# Nanobody design against a Penicillium ribonuclease H1 N-terminal domain-containing protein

Target sequence: MYVLYKGRVDRPTIFSSWASVHPRVTGVCGAEFKEVNNLEEARASMKAKGIKEYDEVIRSTVHGSHRKARGKYYAVALGKTTGIFEDWGEVENATKGVKYACQQRFDTESEAKEFIDDWNEAFADIWRQEIRDGLKDGWRVKSLDLDLASVLTKRSNEANAESDLVSRLNQLEVSKLAR

Starting nanobody, numbered sequentially: EVQLVESGGGLVQPGGSLRLSCAASGRTYNIGNMAWFRQAPGQEREFVAGINLIFGFTLYADSVRGRFTNSRDNSKNTLYLQMNSLRAEDTAVYYCAAADPLSIPRFFSPSAYDYWGQGTLVTVSS

Predicted structure:
């Protein structure tokens, strides 16, 4: 469990996955987060800081709660190559020299895939916020390449990421026109 | 450790076309975004066009949309800016810029970019 107090988020958030935290804190001046053992500790940490309004983004399928570090599936979310590897040498080649490389080991291929999906969704969320801020700063929807929704679907969970982005862009354009 | 070299600038008549190139070398796998900026005399640098290399989408300033096209070669080490229907107000020094994948939240700001080329002059003159 991760408690994110400050970073690329609208408000403090509890995440279950490092993949959700990595793009929100990496390279961010003044980012503040910590790892805790469980959700109860995460909520206690928020309370201890006097934080009353925060989000929780918890993956429901964490079957690989095996604390035994015997997993053979390596997920590379950011590297020279991305994907799932079973050999550390391949992971080392994919990540050596990469600024802000993101990888983690898992017991199952399903968990490794979920990690990559979580990273892609977090990265897509950051881009949706950047686009939203740009629209508020005077951008026009016409200045956006139509391929944006198509490409984000490619890197994220397809239906949810695409639907959410389109809905947010439409909402922001209507709001901008009302100004 | 990333170097950017622009080329293709020059003198062109209004309504003409020009193709700019930006060649990247060094640790190019650390590039997540590339963009073109331009600066006319007495003006601030302004965003012209950009590309996100992770998602593959492109963005354009309103002043150039429909006239300018970003593209890159198969190696992904060279960014091109095809400039069509050029106008006198397109006269500027054009800069190529690149940033890490996670520097994106300020995509249109010069401060979001870690690496810059030396610039190439484009003059549109009748």
């Amino acid at each position: 469990m991760y408690v994110l107090y400050k970073g690329r988020v609208d408000r403090p958030t509890i995440f279950s996955s490092w993949a959700s935290v990595h793009p929100r804190v990496t390279g961010v001046c003044g980012a503040e987060f910590k790892e805790v053992n469980n959700l109860e500790e995460a909520r206690a940490s928020m309370k201890a800081k006097g934080i009353k309004e925060y989000d929780e983004v918890i993956r429901s399928t964490v079957h690989g709660s095996h604390r035994k570090a015997r997993g053979k599936y390596y997920a590379v979310a950011l590297g020279k190559t991305t994907g799932i590897f079973e050999d550390w040498g391949e992971v080392e080649n994919a990540t050596k020299g990469v600024k802000y490389a993101c990888q983690q080991r898992f017991d199952t291929e399903s968990e490794a895939k979920e990690f990559i999906d979580d990273w892609n969704e977090a990265f897509a969320d950051i881009w949706r916020q950047e686009i939203r801020d740009g629209l508020k700063d005077g951008w026009r929807v016409k200045s956006l390449d139509l391929d944006l929704a198509s490409v984000l679907t490619k890197r994220s969970n397809e239906a949810n990421a695409e639907s959410d982005l389109v809905s947010r862009l439409n909402q922001l354009e209507v709001s901008k026109l009302a100004r | 450790e990333v170097q950017l070299v622009e080329s293709g600038g020059g003198l062109v008549q209004p309504g003409g076309s020009l193709r700019l190139s930006c060649a990247a070398s060094g640790r190019t796998y650390n590039i997540g975004n590339m963009a073109w900026f331009r600066q006319a005399p007495g003006q601030e640098r302004e965003f012209v066009a950009g590309i996100n290399l992770i998602f593959g989408f492109t963005l354009y300033a309103d002043s150039v949309r429909g006239r300018f096209t970003n593209s890159r070669d198969n190696s992904k080490n060279t960014l091109y800016l095809q400039m069509n229907s050029l106008r006198a107000e397109d006269t500027a020094v054009y800069y190529c810029a690149a940033a890490d994948p996670l520097s994106i939240p300020r995509f249109f700001s010069p401060s979001a970019y870690d690496y810059w080329g030396q610039g190439t002059l484009v003059t549109v003159s009748s």

All binding effects and structures described here were computed by a prediction model, and none was measured experimentally.

1. With p.Phe57Trp in CDR2, the nanobody was predicted to bind more tightly and became the incumbent. Phenylalanine had rested against target Trp127 and Leu148, whereas tryptophan met Ala124, Trp127 and Val151. The pose shifted, and binder Phe55 lost target Val151. The broader ring probably covered this hydrophobic, largely helical surface better.

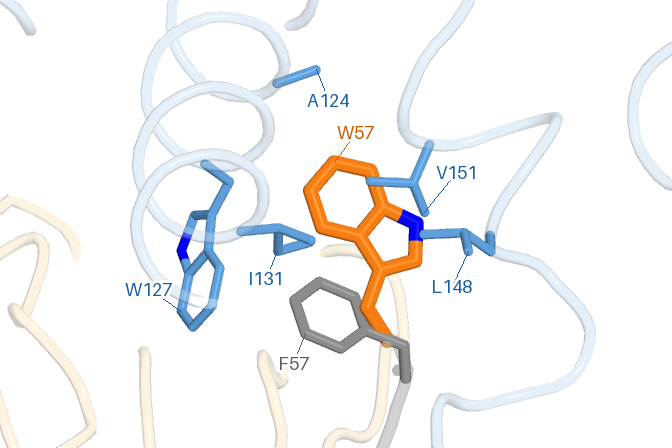
The p.Phe57Trp site, with the old side chain gray, the new one orange, and target residues including Ala124, Trp127 and Val151 blue. The close-ups each come from a single predicted structure, whose polar contacts are dashed; only those that persist from model to model count as bonds in the text.

2. The CDR3 replacements p.Pro101Asp and p.Ser103Arg lowered predicted affinity sharply and were dropped. Pro101 had touched target Leu78, while Ser103 had no consistent partner. The variant could not be placed reliably, so contacts offered no explanation, although charge beside a leucine or a less rigid loop might have contributed.

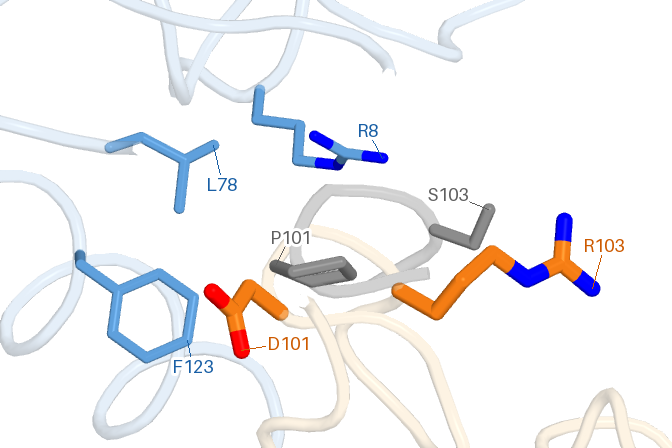
The p.Pro101Asp and p.Ser103Arg sites with target Arg8, Leu78 and Phe123.

3. Combining p.Phe55Lys in CDR2 with p.Pro105Arg in CDR3 left predicted affinity about level, and the incumbent stayed. Phe55 had contacted target Asn120, Phe123 and Ala124; lysine kept Phe123 and hydrogen-bonded to Asn120. Arg105 gave up proline's contact with target Trp127 and only grazed Glu130, while binder Asn52 gained target Phe123. Gains and losses may have cancelled.

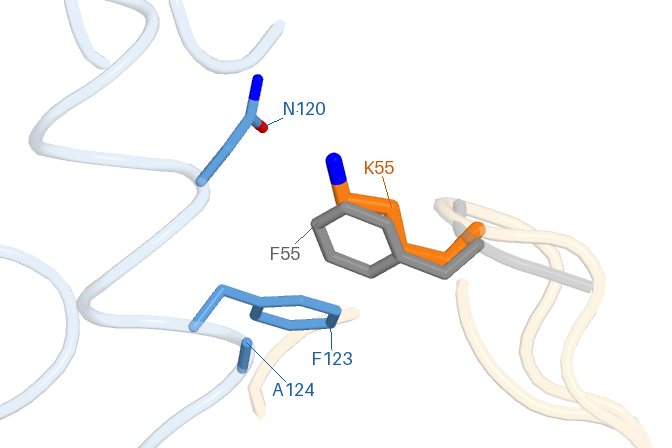
The p.Phe55Lys site with target Asn120, Phe123 and Ala124.

4. The variant carrying p.Pro101Ile in CDR3 underperformed the incumbent in silico and was set aside. Isoleucine retained target Leu78 and also reached Trp119 and Phe123, so the contacts did not explain the decline.

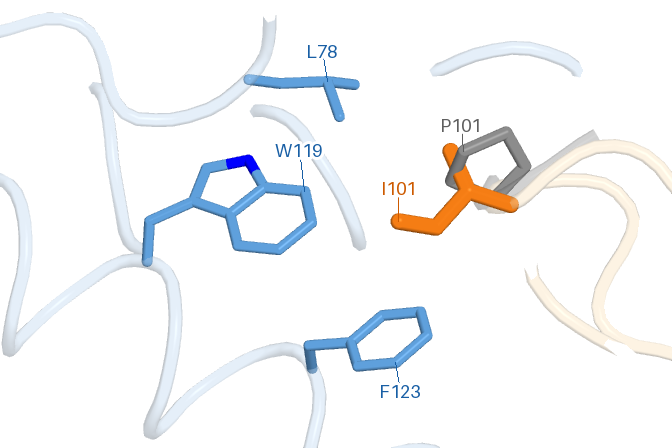
The p.Pro101Ile site with target Leu78, Trp119 and Phe123.

5. After p.Asp100Thr and p.Phe108Leu in CDR3, predicted affinity fell, and neither was kept. Asp100's salt bridge to target Lys99 gave way to a faint threonine contact. Leu108 still met target Trp139, as phenylalanine had. Either the missing charge or the smaller hydrophobic side chain could have been responsible.

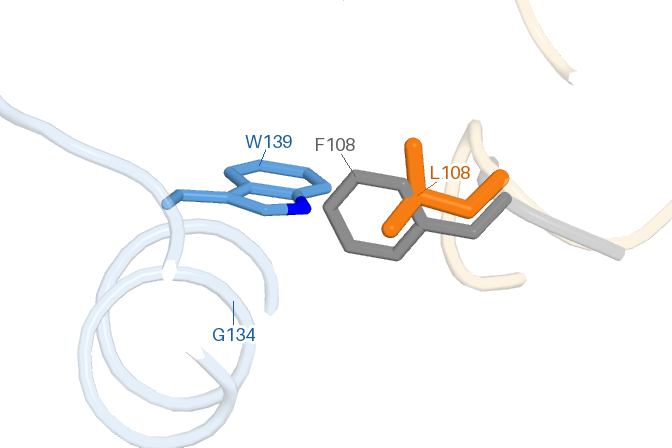
The p.Phe108Leu site with target Gly134 and Trp139.

6. This step joined p.Tyr29Ile in CDR1 to p.Asp100Glu and p.Phe107Ile in CDR3; the result was predicted to bind far more weakly and was discarded. In the incumbent, Tyr29 lay against target Lys80 and Val98, Asp100 paired with target Lys99, and Phe107 met target Trp127 and Glu130. Removing both aromatic rings may have cost packing, but no dependable pose emerged to show it.

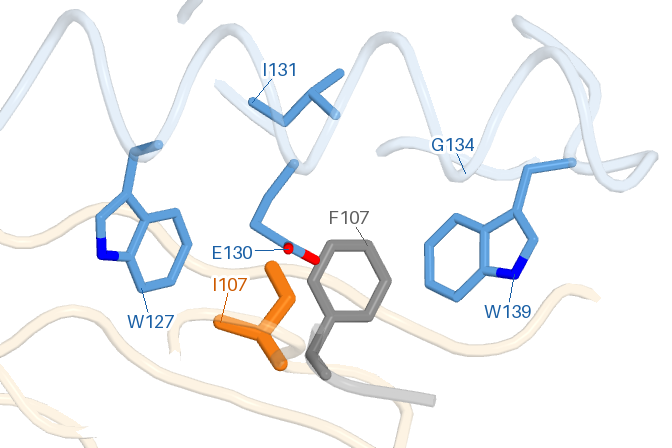
The p.Phe107Ile site with target residues including Trp127, Glu130 and Trp139.

7. With p.Asn30Glu in CDR1 and p.Leu102Tyr and p.Phe107Leu in CDR3, predicted affinity fell steeply, leaving the incumbent in place. Asn30 had hydrogen-bonded to the target backbone at Gly97 and Lys99; glutamate, lacking the amide donor, merely brushed Gly97. Tyr102 kept most of leucine's contacts and hydrogen-bonded to target His22, but lost Phe123. Leu107 retained target Trp127 without Glu130, and binder Asp100 lost its salt bridge. Weaker anchoring around target Lys99 was plausible, though no replacement was isolated.

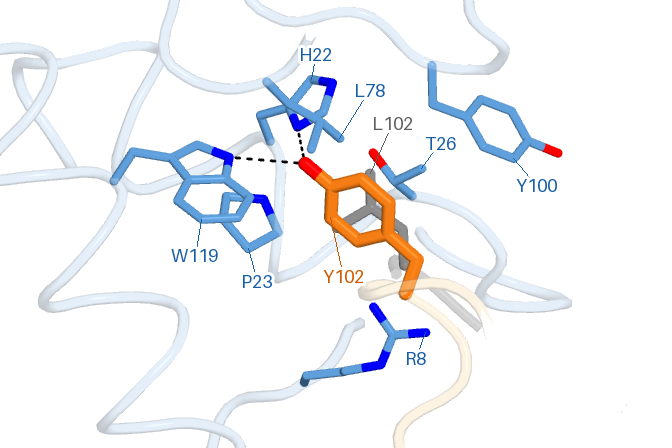
The p.Leu102Tyr site with target residues including His22, Pro23, Leu78 and Tyr100.

8. The pairing of p.Trp57Phe in CDR2 and p.Asp100Glu in CDR3 underperformed in silico and was not adopted. Glutamate preserved the salt bridge to target Lys99. Phe57 kept target Trp127 and Val151 but exchanged Ala124 for Asp147 and Leu148, while binder Asn52 lost target Trp127. This agreed with the preference for tryptophan in step 1, although glutamate's extra length might also have mattered.

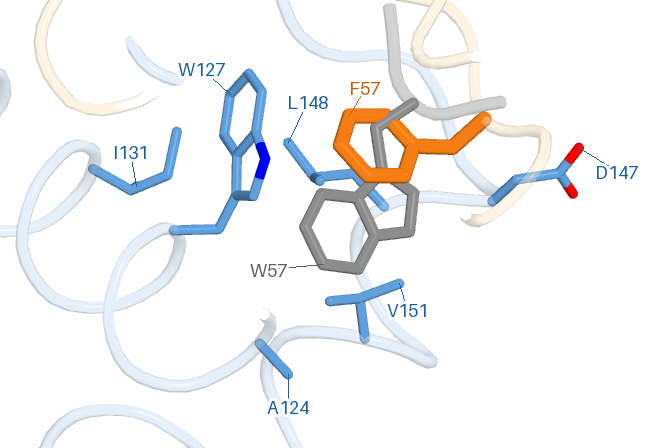
The p.Trp57Phe site with target residues including Ala124, Trp127 and Leu148.

9. With p.Phe55Leu in CDR2 and p.Ile104Phe in CDR3, predicted affinity rose, and both were carried forward. Leu55 kept target Phe123 and Ala124 and traded Asn120 for Trp127. Phe104 met the same target residues as isoleucine: Arg8, Phe123, Ile126 and Trp127. Binder Asn52 and Trp57 gained target Phe123 and Ile131, respectively. Together, the replacements may have distributed hydrophobic bulk better along the helix.

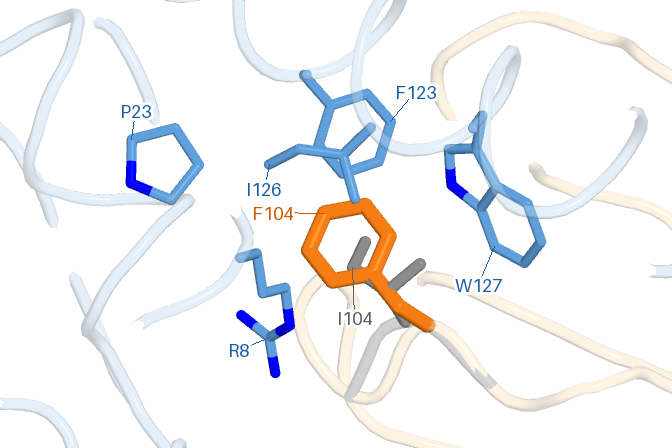
The p.Ile104Phe site with target residues including Phe123, Ile126 and Trp127.

10. A variant combining p.Asn30His in CDR1 with p.Leu102Arg and p.Phe107Tyr in CDR3 greatly underperformed in silico and was rejected. Asn30 had bonded to the target backbone, Phe107 had touched target Trp127, and Leu102 had nestled among target Pro23, Thr26, Leu78, Tyr100 and Phe123. Arginine's charge seemed ill suited to that mostly nonpolar pocket, but the new pose was too uncertain to identify a cause.

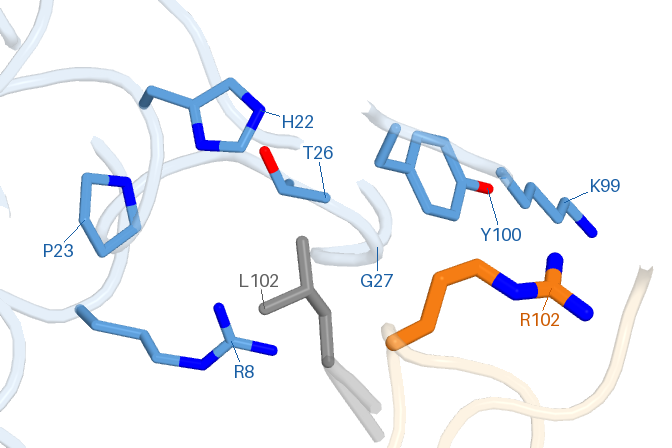
The p.Leu102Arg site with target residues including Pro23, Thr26 and Tyr100.

11. Together, p.Pro101Ile, p.Phe107Lys and p.Tyr113Phe in CDR3 outperformed the incumbent in silico, and all were retained. Where Phe107 had touched target Trp127, lysine lay along Gly134 and Trp139 and engaged Asp137 through a salt bridge and a hydrogen bond to its backbone. Position 101 still met target Leu78, and position 113 remained without a steady partner. Binder Phe47, Ile54 and Thr58 gained target Trp139, Trp119 and Ser143, respectively, while binder Trp57 lost target Val151. Since isoleucine alone had been unfavorable in step 4, lysine's charge pairing was an attractive but unproven explanation.

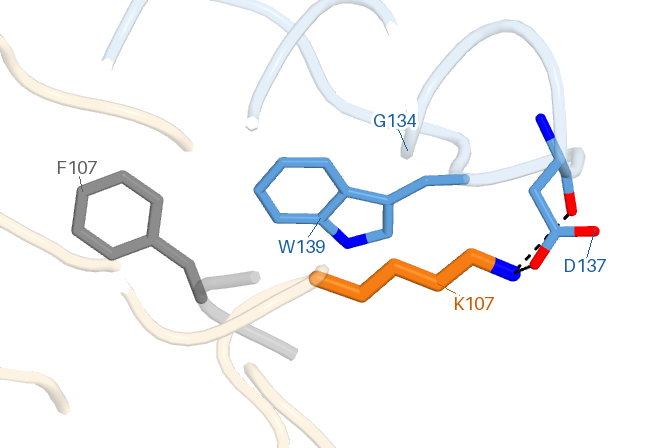
The p.Phe107Lys site with target Gly134, Asp137 and Trp139, the old binder overlaid on the new pose.

12. With p.Arg106Asn in CDR3, the design was predicted to bind more weakly, so arginine stayed. It had formed salt bridges with target Glu130 and Asp133, whereas asparagine scarcely reached Glu130. Binder Phe47, Trp57 and Thr58 also lost contacts, though Trp57 regained target Val151. This acidic stretch of helix apparently favored a long, positive side chain.

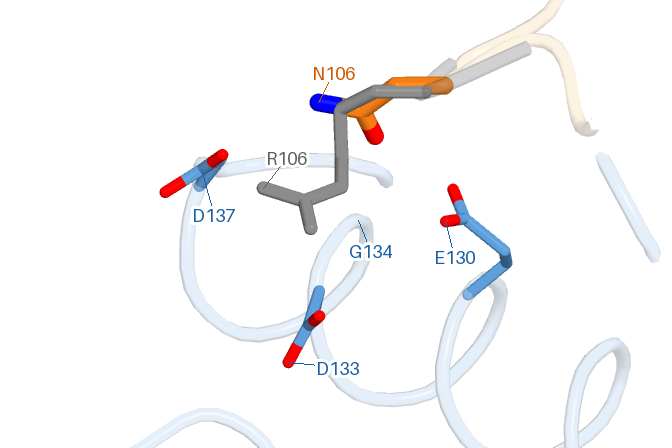
The p.Arg106Asn site with target Glu130, Asp133, Gly134 and Asp137.

13. The CDR3 replacement p.Phe108Gly brought a large fall in predicted affinity and was dropped. Phenylalanine had contacted target Trp127 and Trp139; glycine made no lasting contact. Binder Ile54, Trp57 and Lys107 lost some packing too, suggesting that the ring supported the wider interface.

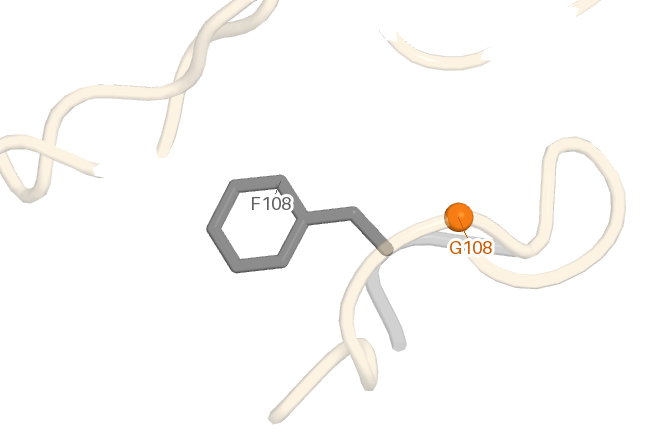
The p.Phe108Gly site, with the old binder overlaid on the new pose.

14. At the same position, p.Phe108Val underperformed the incumbent by a wide margin in silico, and phenylalanine remained. Valine kept target Trp139 but not Trp127. The pose moved: binder Arg106 gained a salt bridge to target Asp137, while binder Asn30, Phe47 and Asn52 lost contacts. Alongside glycine and the less conclusive leucine of step 5, this suggested that size or aromaticity mattered beyond simple hydrophobicity.

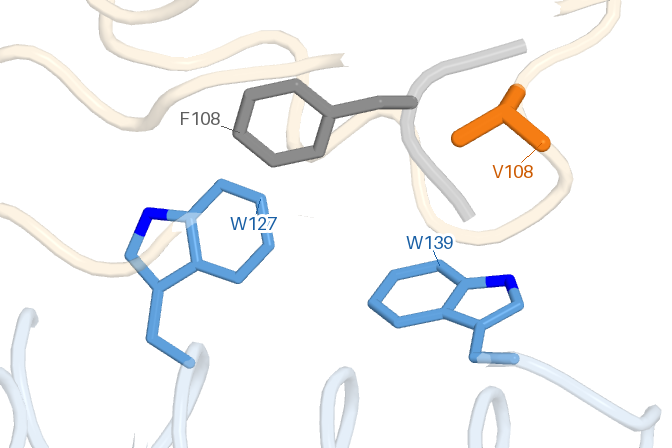
The p.Phe108Val site with target Trp127 and Trp139.

15. With p.Leu55Val and p.Thr58Ile in CDR2 and p.Phe104Ser in CDR3, the nanobody was predicted to bind much more weakly, and the incumbent stood. Leu55 and Phe104 had both covered target Phe123 and Trp127, while Thr58 had hydrogen-bonded to target Ser143 and Asp145. Reduced hydrophobic bulk or loss of threonine's hydroxyl could have mattered, but the variant had no trustworthy pose to interpret.

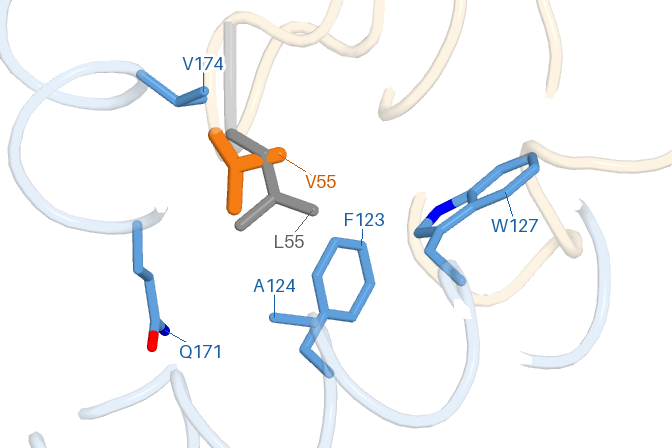
The p.Leu55Val site with target residues including Phe123, Ala124 and Trp127, the variant overlaid on the earlier design's pose.

The best design came from step 11 and was predicted to bind far more tightly than the start, with a confidently modelled interface. It carried p.Phe55Leu, p.Phe57Trp, p.Pro101Ile, p.Ile104Phe, p.Phe107Lys and p.Tyr113Phe.

Final sequence: EVQLVESGGGLVQPGGSLRLSCAASGRTYNIGNMAWFRQAPGQEREFVAGINLILGWTLYADSVRGRFTNSRDNSKNTLYLQMNSLRAEDTAVYYCAAADILSFPRKFSPSAFDYWGQGTLVTVSS

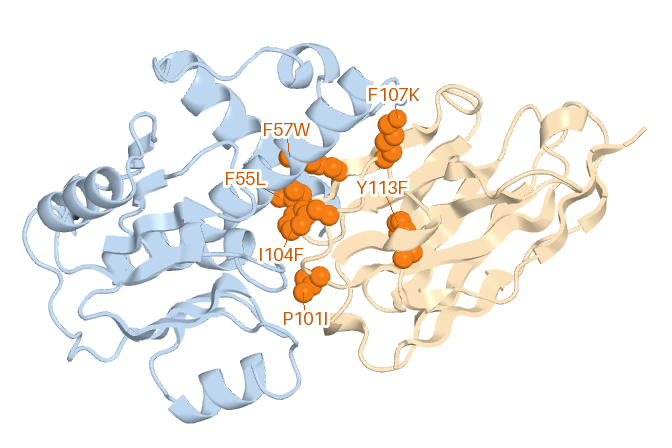
The whole final complex, with the target pale blue, the binder pale orange, and side chains differing from the start as orange spheres.

The predictions favored hydrophobic coverage of the target helix around Phe123 and Trp127, extending to loop residue Trp139. Single replacements supported large aromatics at binder positions 57 and 108, while binder Leu55 and Phe104 were supported as a pair. Binder Leu102 occupied the neighboring pocket.

Around this core, the favored design matched charges: binder Arg106 with target Glu130 and Asp133, binder Lys107 with target Asp137, and binder Asp100 with target Lys99. Only Arg106 was tested alone. Binder Asn30 and Thr58 added hydrogen bonds to target loops.

On the binder, the predictions argued against shrinking Phe108 or exchanging Arg106 for a short neutral residue. More tentatively, because these changes came in combinations, they disfavored disturbing Asn30, removing the charge at 100, and placing polar or charged side chains at 102 or 104.